# A nanobody against Microvirga Hfq

The target is the RNA-binding protein Hfq from Microvirga: MSAQSPATIQDVFLKHLRDNKLDVTMFLVNGIKLQGQVRQFVDFTVLLVQGSGTQVVYKHAISAINPAEPI

The starting binder is a nanobody (VHH): QVQLQESGGGLVQAGGSLRLSCAASGRTSSISANGWFRQAPGTEREFVAAIFRRRGSPYYADSVKGRFTISIDKAKNTVYLQMNSLKPEDTAVYYCAAFTRSGGQLTVAYWGQGTQVTVSS

Computed backbone of the complex, before any changes:
């Protein structure tokens, strides 16, 4: 069963993380883990920021996102 | 182990309002967010709105933003969808949903049985 609206469940989750500026650990499919906050996201990418830098992460490369605080 | 029961659907004229309710029972402590989806005949089920239980943060599909309001009464374990300025395009079966986190992803774990909303012109 899939949602065909402009907003998907993943987008709802990403909006929540961005809007609440939650610190997250992002696990990539290749085993790398990243830490930061979701600053923005678009069709295929997420902009993850932490104090010293900014990373563009492709959505298809993300296996899991764990917020540091309860959502 | 969680049951969701919708109510409040019906027939309403365009421009009118309806309020849907979704009562949750069972083990609701694992639910991160509650929401509403809808399905018109011949279409796929589409997202309408969600609210995160802890923070109370609501999110809406673009097609309903500004017209619909989602809210939750945590004490009653009941989620509401206030639907104003209804259009014939809002005609659908509306399903209550409960979201959980599994494997670091947000997913729908529980669905209600649906309530029909029909908006006549």
């Amino acid at each position: 069963m899939s949602a065909q609206s402009p907003a998907t469940i993943q987008d709802v989750f990403l909006k929540h993380l961005r809007d609440n500026k939650l610190d997250v650990t992002m696990f990539l499919v290749n085993g790398i883990k990243l830490q930061g906050q979701v600053r923005q996201f678009v069709d295929f990418t997420v902009l993850l920021v932490q104090g010293s830098g900014t990373q563009v992460v492709y959505k298809h490369a993300i296996s899991a996102i764990n917020p540091a605080e309860p959502i | 182990q969680v049951q969701l029961q919708e109510s409040g659907g019906g027939l309403v004229q365009a421009g009118g309002s309806l309020r849907l309710s979704c009562a949750a029972s069972g083990r609701t402590s694992s639910i991160s967010a509650n929401g509403w989806f809808r399905q018109a005949p011949g279409t796929e089920r589409e997202f309408v709105a969600a609210i995160f239980r802890r923070r109370g943060s609501p999110y809406y599909a673009d097609s309903v933003k500004g017209r619909f309001t989602i809210s939750i009464d945590k004490a009653k374990n009941t989620v509401y969808l206030q639907m104003n300025s209804l259009k014939p395009e809002d005609t659908a079966v509306y399903y209550c949903a409960a979201f959980t986190r599994s494997g670091g992803q947000l997913t729908v774990a529980y669905w209600g049985q649906g309530t029909q909303v029909t908006v006549s012109s």

The site joins a helical face of Hfq (I9, V12, F13, K15, H16, N20), a strand (S63 to I65) and the C-terminal tail (E69 to I71). The binder's CDR2 spans helix and tail, while CDR3 reaches the strand and the helix around I9. Numbering is sequential along each chain, with no antibody scheme.

All structures and binding effects here come from computational prediction, and none from laboratory measurement. Each mutant is compared with the parent sequence, meaning the best design up to that point.

## The helix face

S to H at position 57 is likely a setback. This CDR2 serine only brushes the target's H16 and N20, and the mutant cannot be placed reliably on Hfq. A ring may be awkward beside the helix, but the contacts do not show why.

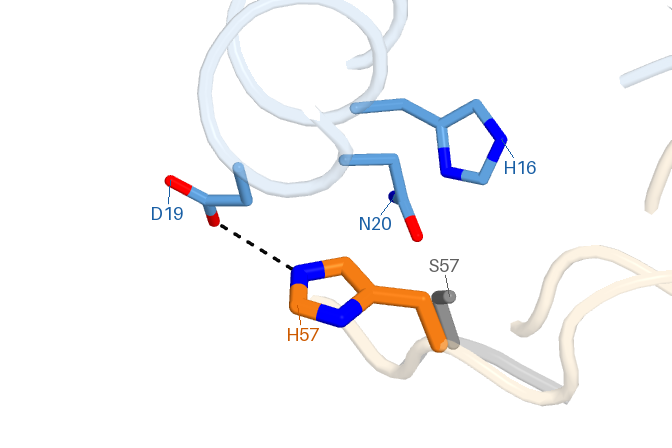
S to H at position 57 near the target's H16, D19 and N20, with the old side chain gray, the new one orange and target residues blue. Only one of the repeated predictions is pictured each time, with dashes for its possible hydrogen bonds; the text follows the consensus of the predictions, so the two can differ.

When Y to T at position 59 is introduced, the predicted complex is far weaker. The CDR2 tyrosine rests against the target's K15 and H16 and hydrogen bonds to H16, whereas the mutant has no dependable pose. Threonine keeps a hydroxyl but probably lacks the reach and flat surface to do either job.

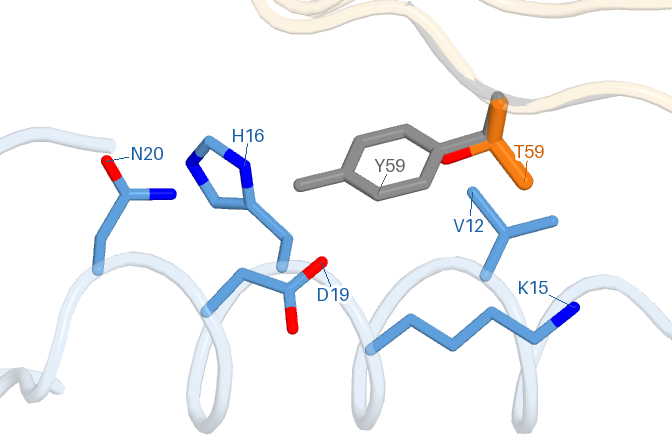
Y to T at position 59, laid onto the parent's pose, with the target's V12, K15, H16, D19 and N20.

Modeling suggests that S to T at position 57 with L to T at position 106 greatly loosens binding. The binder's position becomes uncertain. In the parent, L106 of CDR3 covers the target's I9 and F13, a greasy patch that a shorter, more polar residue should suit less well, though either swap could be responsible.

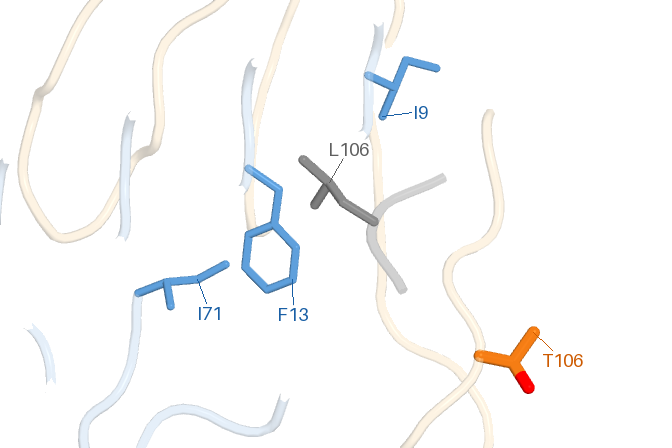
L to T at position 106, laid onto the parent's pose, with the target's I9, F13 and I71.

With F to N at position 52 and G to N at position 103, predicted affinity is much lower. No convincing pose emerges. The binder's F52 bridges the target's V12, H16 and I71, while G103 just skims the strand at S63 and A64. Losing the aromatic bridge is a plausible cause, but the two effects cannot be separated.

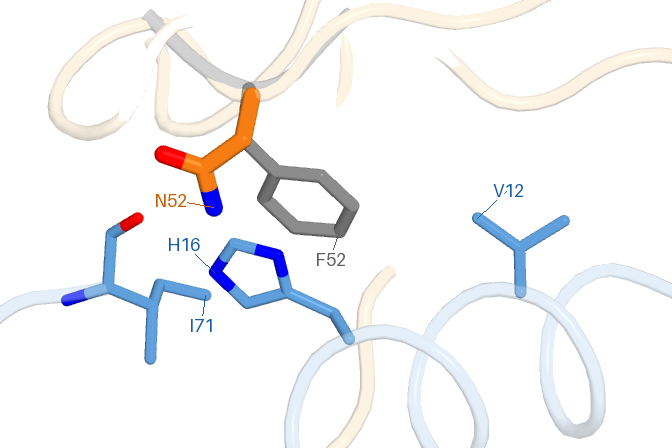
F to N at position 52, laid onto the parent's pose, with the target's V12, H16 and I71.

## CDR3 and the rim of the site

Introducing S to G at position 29 and T to E at position 107 raises predicted affinity. Position 29, in CDR1, has no persistent contact with Hfq before or after, and position 107, in CDR3, grazes the target's I9 either way. The contacts neither explain the gain nor assign it to one swap. Both are carried into the parent sequence.

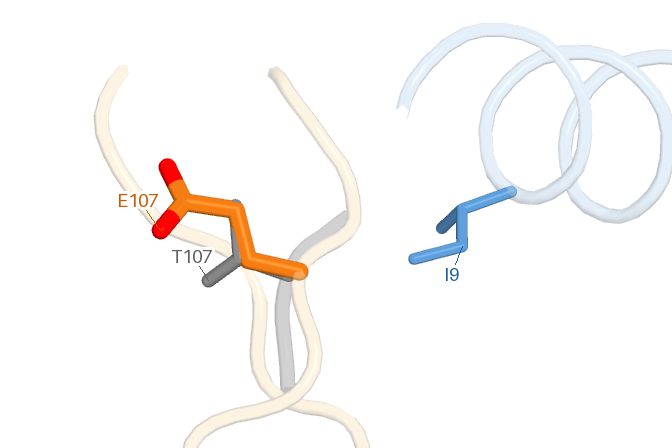
T to E at position 107 beside the target's I9.

Engineered into the parent sequence, Q to R at position 105 leaves predicted binding about the same. The glutamine's hydrogen bond to the backbone of the target's S63 gives way to light contact with Q10, F13 and S63. Meanwhile the binder's Y59 gains contact with the target's V12, and L106 forms a backbone hydrogen bond with the target's Q10. These changes may offset one another, and the swap is not kept.

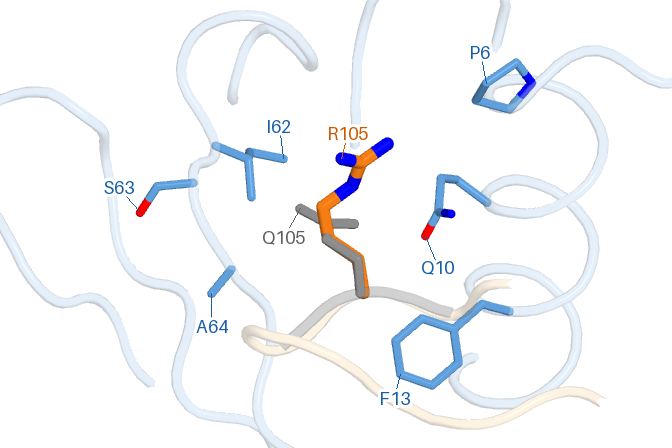
Q to R at position 105 with the target's P6, Q10, F13 and S63 among the residues drawn.

S to N at position 57 with V to T at position 108 is likely a large setback. The original residues touch Hfq only lightly, S57 at H16 and N20 and V108 at I9, yet the mutant has no reliable placement. Such slight contacts do not account for the size of the drop.

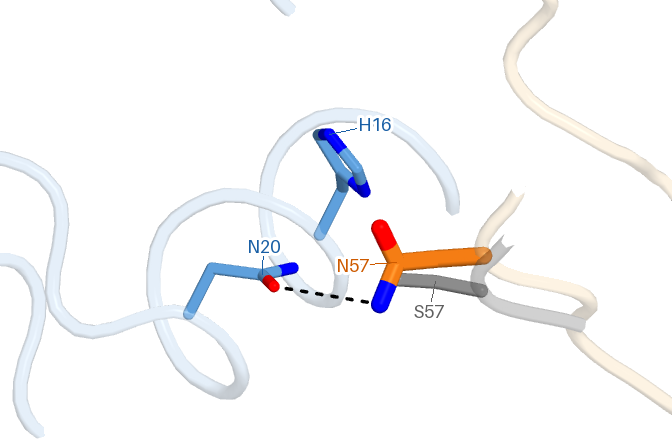
S to N at position 57 near the target's H16 and N20.

When G to F at position 104 is introduced, the modeled complex is much weaker. The glycine makes a backbone-to-backbone hydrogen bond with the target's I65. Phenylalanine instead lies against the target's F13, K59, I62 and I65, and the binder's F52 and Y59 pick up F13 and V12, respectively. However, the I65 bond goes, as do those from the binder's R55 and Q105 to the backbone of P70 and S63. A side chain here seems to disturb the fit along the strand, at a cost that added hydrophobic contact does not repay.

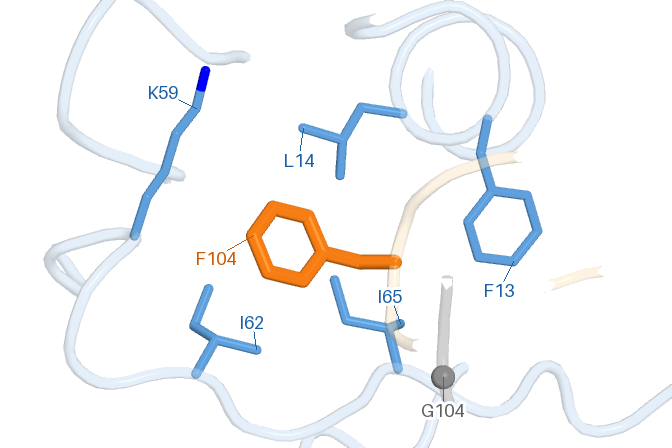
G to F at position 104, with the parent laid onto the mutant's pose, beside the target's F13, L14, K59, I62 and I65.

## Between the tail and the helix

The modeled complex suggests that S to V at position 32 tightens binding. This CDR1 position sits against the target's I71 in both versions, and valine presumably offers that isoleucine a better nonpolar partner than a hydroxyl does. The gain comes even though the binder's R101 loses a contact it had with the target's F13. V32 joins the parent sequence.

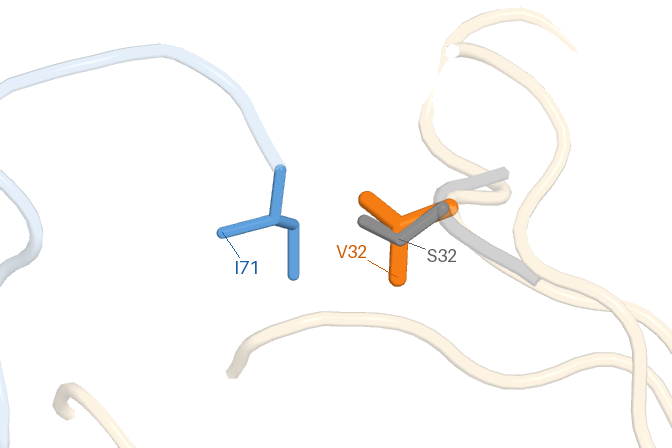
S to V at position 32 beside the target's I71.

With Y to G at position 59 and V to I at position 108, affinity appears lower in the model. Glycine keeps only a faint contact with the target's K15 and gives up H16. The larger I108 settles against the target's Q4 and I9, and the binder's S57 gains a hydrogen bond to N20. These additions apparently fall short of replacing the tyrosine.

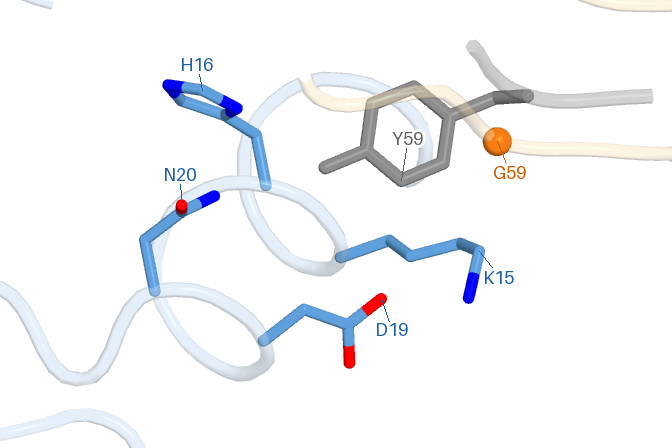
Y to G at position 59 with the target's K15, H16, D19 and N20.

Introducing Y to V at position 59 and G to T at position 104 sharply lowers predicted affinity. Valine still meets the target's K15 and H16 but makes no hydrogen bond, and threonine trades the I65 backbone bond for contact with A64. The binder's S57 and the backbone of its Y60 gain hydrogen bonds to N20 and K15, but its F47, R55 and F99 lose their packing against T8, H16 and I9, respectively. The binder seems to sit differently along the helix, and either swap could contribute.

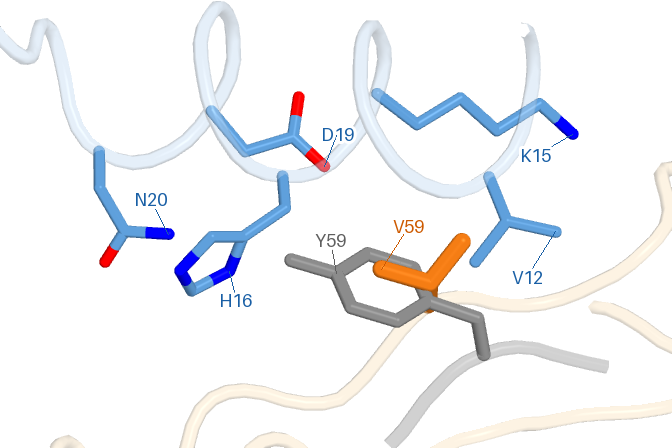
Y to V at position 59 with the target's V12, K15, H16, D19 and N20.

Engineered into the parent sequence, R to H at position 55 with Q to Y at position 105 loosens predicted binding. The CDR2 arginine touches the target's H16 and holds the tail through a salt bridge to E69 and a hydrogen bond to the P70 backbone. Histidine engages only H16, by a hydrogen bond and packing, and the nearby N20 and L22. Y105 gives up the bond to the target's S63 and merely grazes Q10 and F13.

Elsewhere, the binder's S57, R101 and L106 gain contacts with N20, F13 and Q10, while its W111 loses Q4. Since the S63 bond was lost earlier without clear cost, release of the tail is the likelier explanation, though it is not isolated.

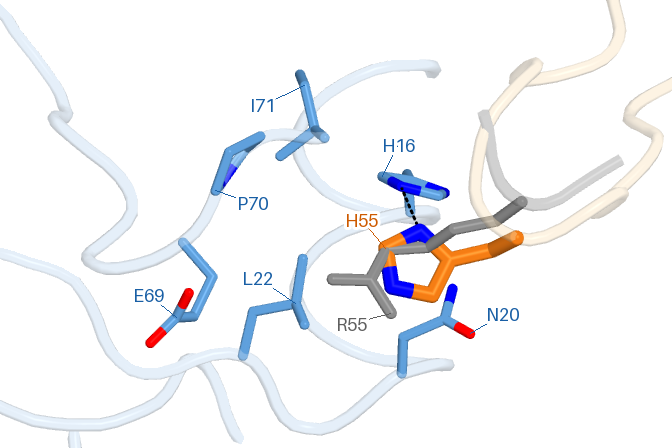
R to H at position 55 with the target's H16, N20, L22, E69, P70 and I71.

Y to E at position 59 with G to A at position 104 is likely a major setback. The model cannot settle on a pose. Glutamate removes the ring that covers the target's K15 and H16, and alanine adds a methyl where the binder's backbone pairs with I65, so both are suspects.

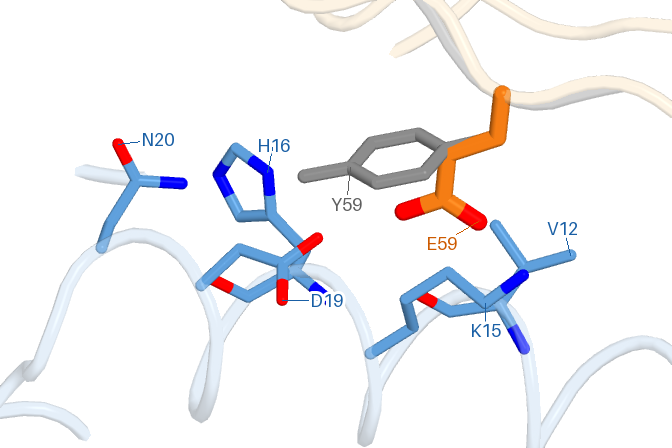
Y to E at position 59, laid onto the parent's pose, with the target's V12, K15, H16, D19 and N20.

When S to H at position 57 is introduced again, now into the updated parent, the predicted complex is weaker. This time there is a pose, in which histidine exchanges the serine's light contact with the target's H16 and N20 for an equally light one with D19. The ring seems to find no useful partner.

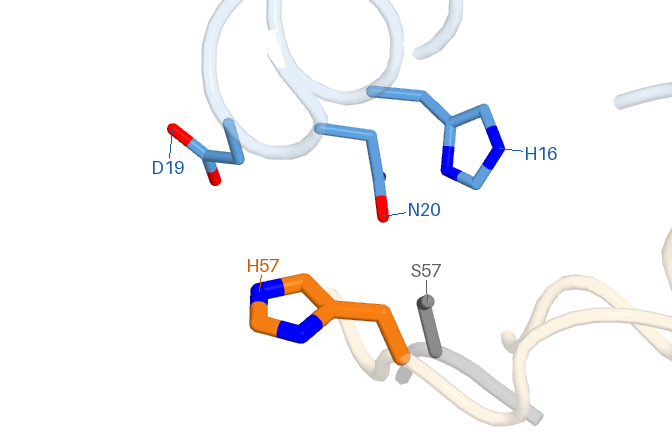
S to H at position 57 with the target's H16, D19 and N20.

Modeling suggests that F to L at position 52 with S to A at position 57 loosens binding considerably. The mutant's placement is unreliable. Leucine is hydrophobic but may not span the target's V12, H16 and I71 as the phenyl ring does. Alanine also removes a hydroxyl near N20, so the cause remains open.

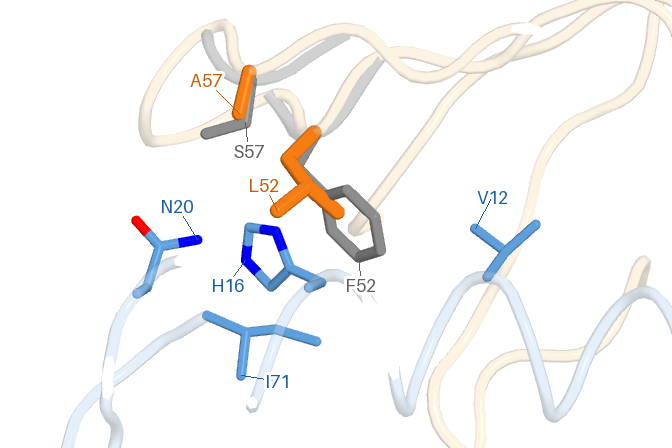
F to L at position 52 and S to A at position 57, laid onto the parent's pose, with the target's V12, H16, N20 and I71.

With R to L at position 101, computed affinity is higher. The CDR3 arginine hydrogen bonds to the backbone of the target's I65 and leans on I71. Leucine gives up that bond but fits against F13, P67 and I71 together. This nonpolar corner of Hfq probably suits a compact hydrocarbon better than a charged group, and the swap is kept.

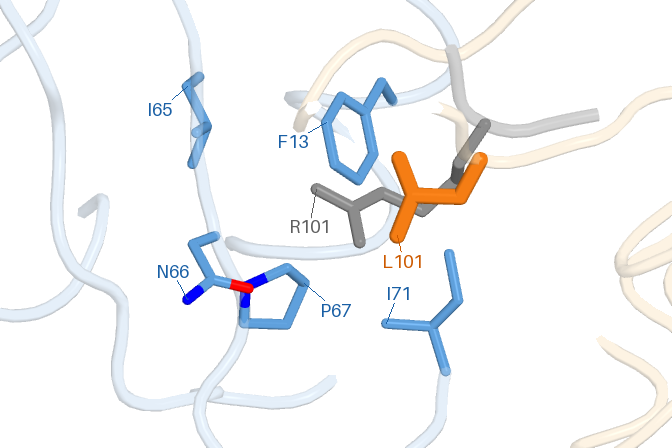
R to L at position 101 with the target's F13, I65, N66, P67 and I71.

## What Hfq wants from a binder

The best design overall carries S to G at position 29, S to V at position 32, R to L at position 101 and T to E at position 107: QVQLQESGGGLVQAGGSLRLSCAASGRTGSIVANGWFRQAPGTEREFVAAIFRRRGSPYYADSVKGRFTISIDKAKNTVYLQMNSLKPEDTAVYYCAAFTLSGGQLEVAYWGQGTQVTVSS

It is predicted to bind far better than the starting nanobody, with a confidently modeled interface.

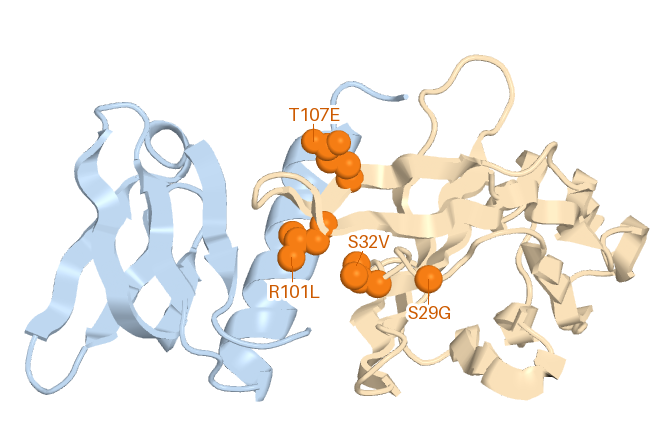
The whole final complex, with Hfq pale blue, the binder pale orange and the side chains that differ from the start as orange spheres.

The predictions favor nonpolar cover for the target's I9, V12, F13, P67 and I71. The binder's V32 and L101 each help individually, and F47, F52, F99 and L106 supply much of the remaining cover. The case for keeping F52 and L106 rests on paired swaps.

They also favor a few precise polar contacts: tyrosine at binder position 59 for its ring and hydrogen bond against the target's H16, glycine at 104 for backbone pairing with I65, and probably arginine at 55 for E69 and P70. Position 105 tolerates arginine in place of glutamine, while G29 and E107 are supported only as a pair.

The changes to avoid, by these predictions, are replacing the binder's Y59 or F52 with smaller non-aromatic residues and adding a side chain at 104. Serine is also the safest choice at 57, although only histidine is tested there alone. New contacts are a poor guide when they come at the expense of the existing hold on the target's helix, strand or tail.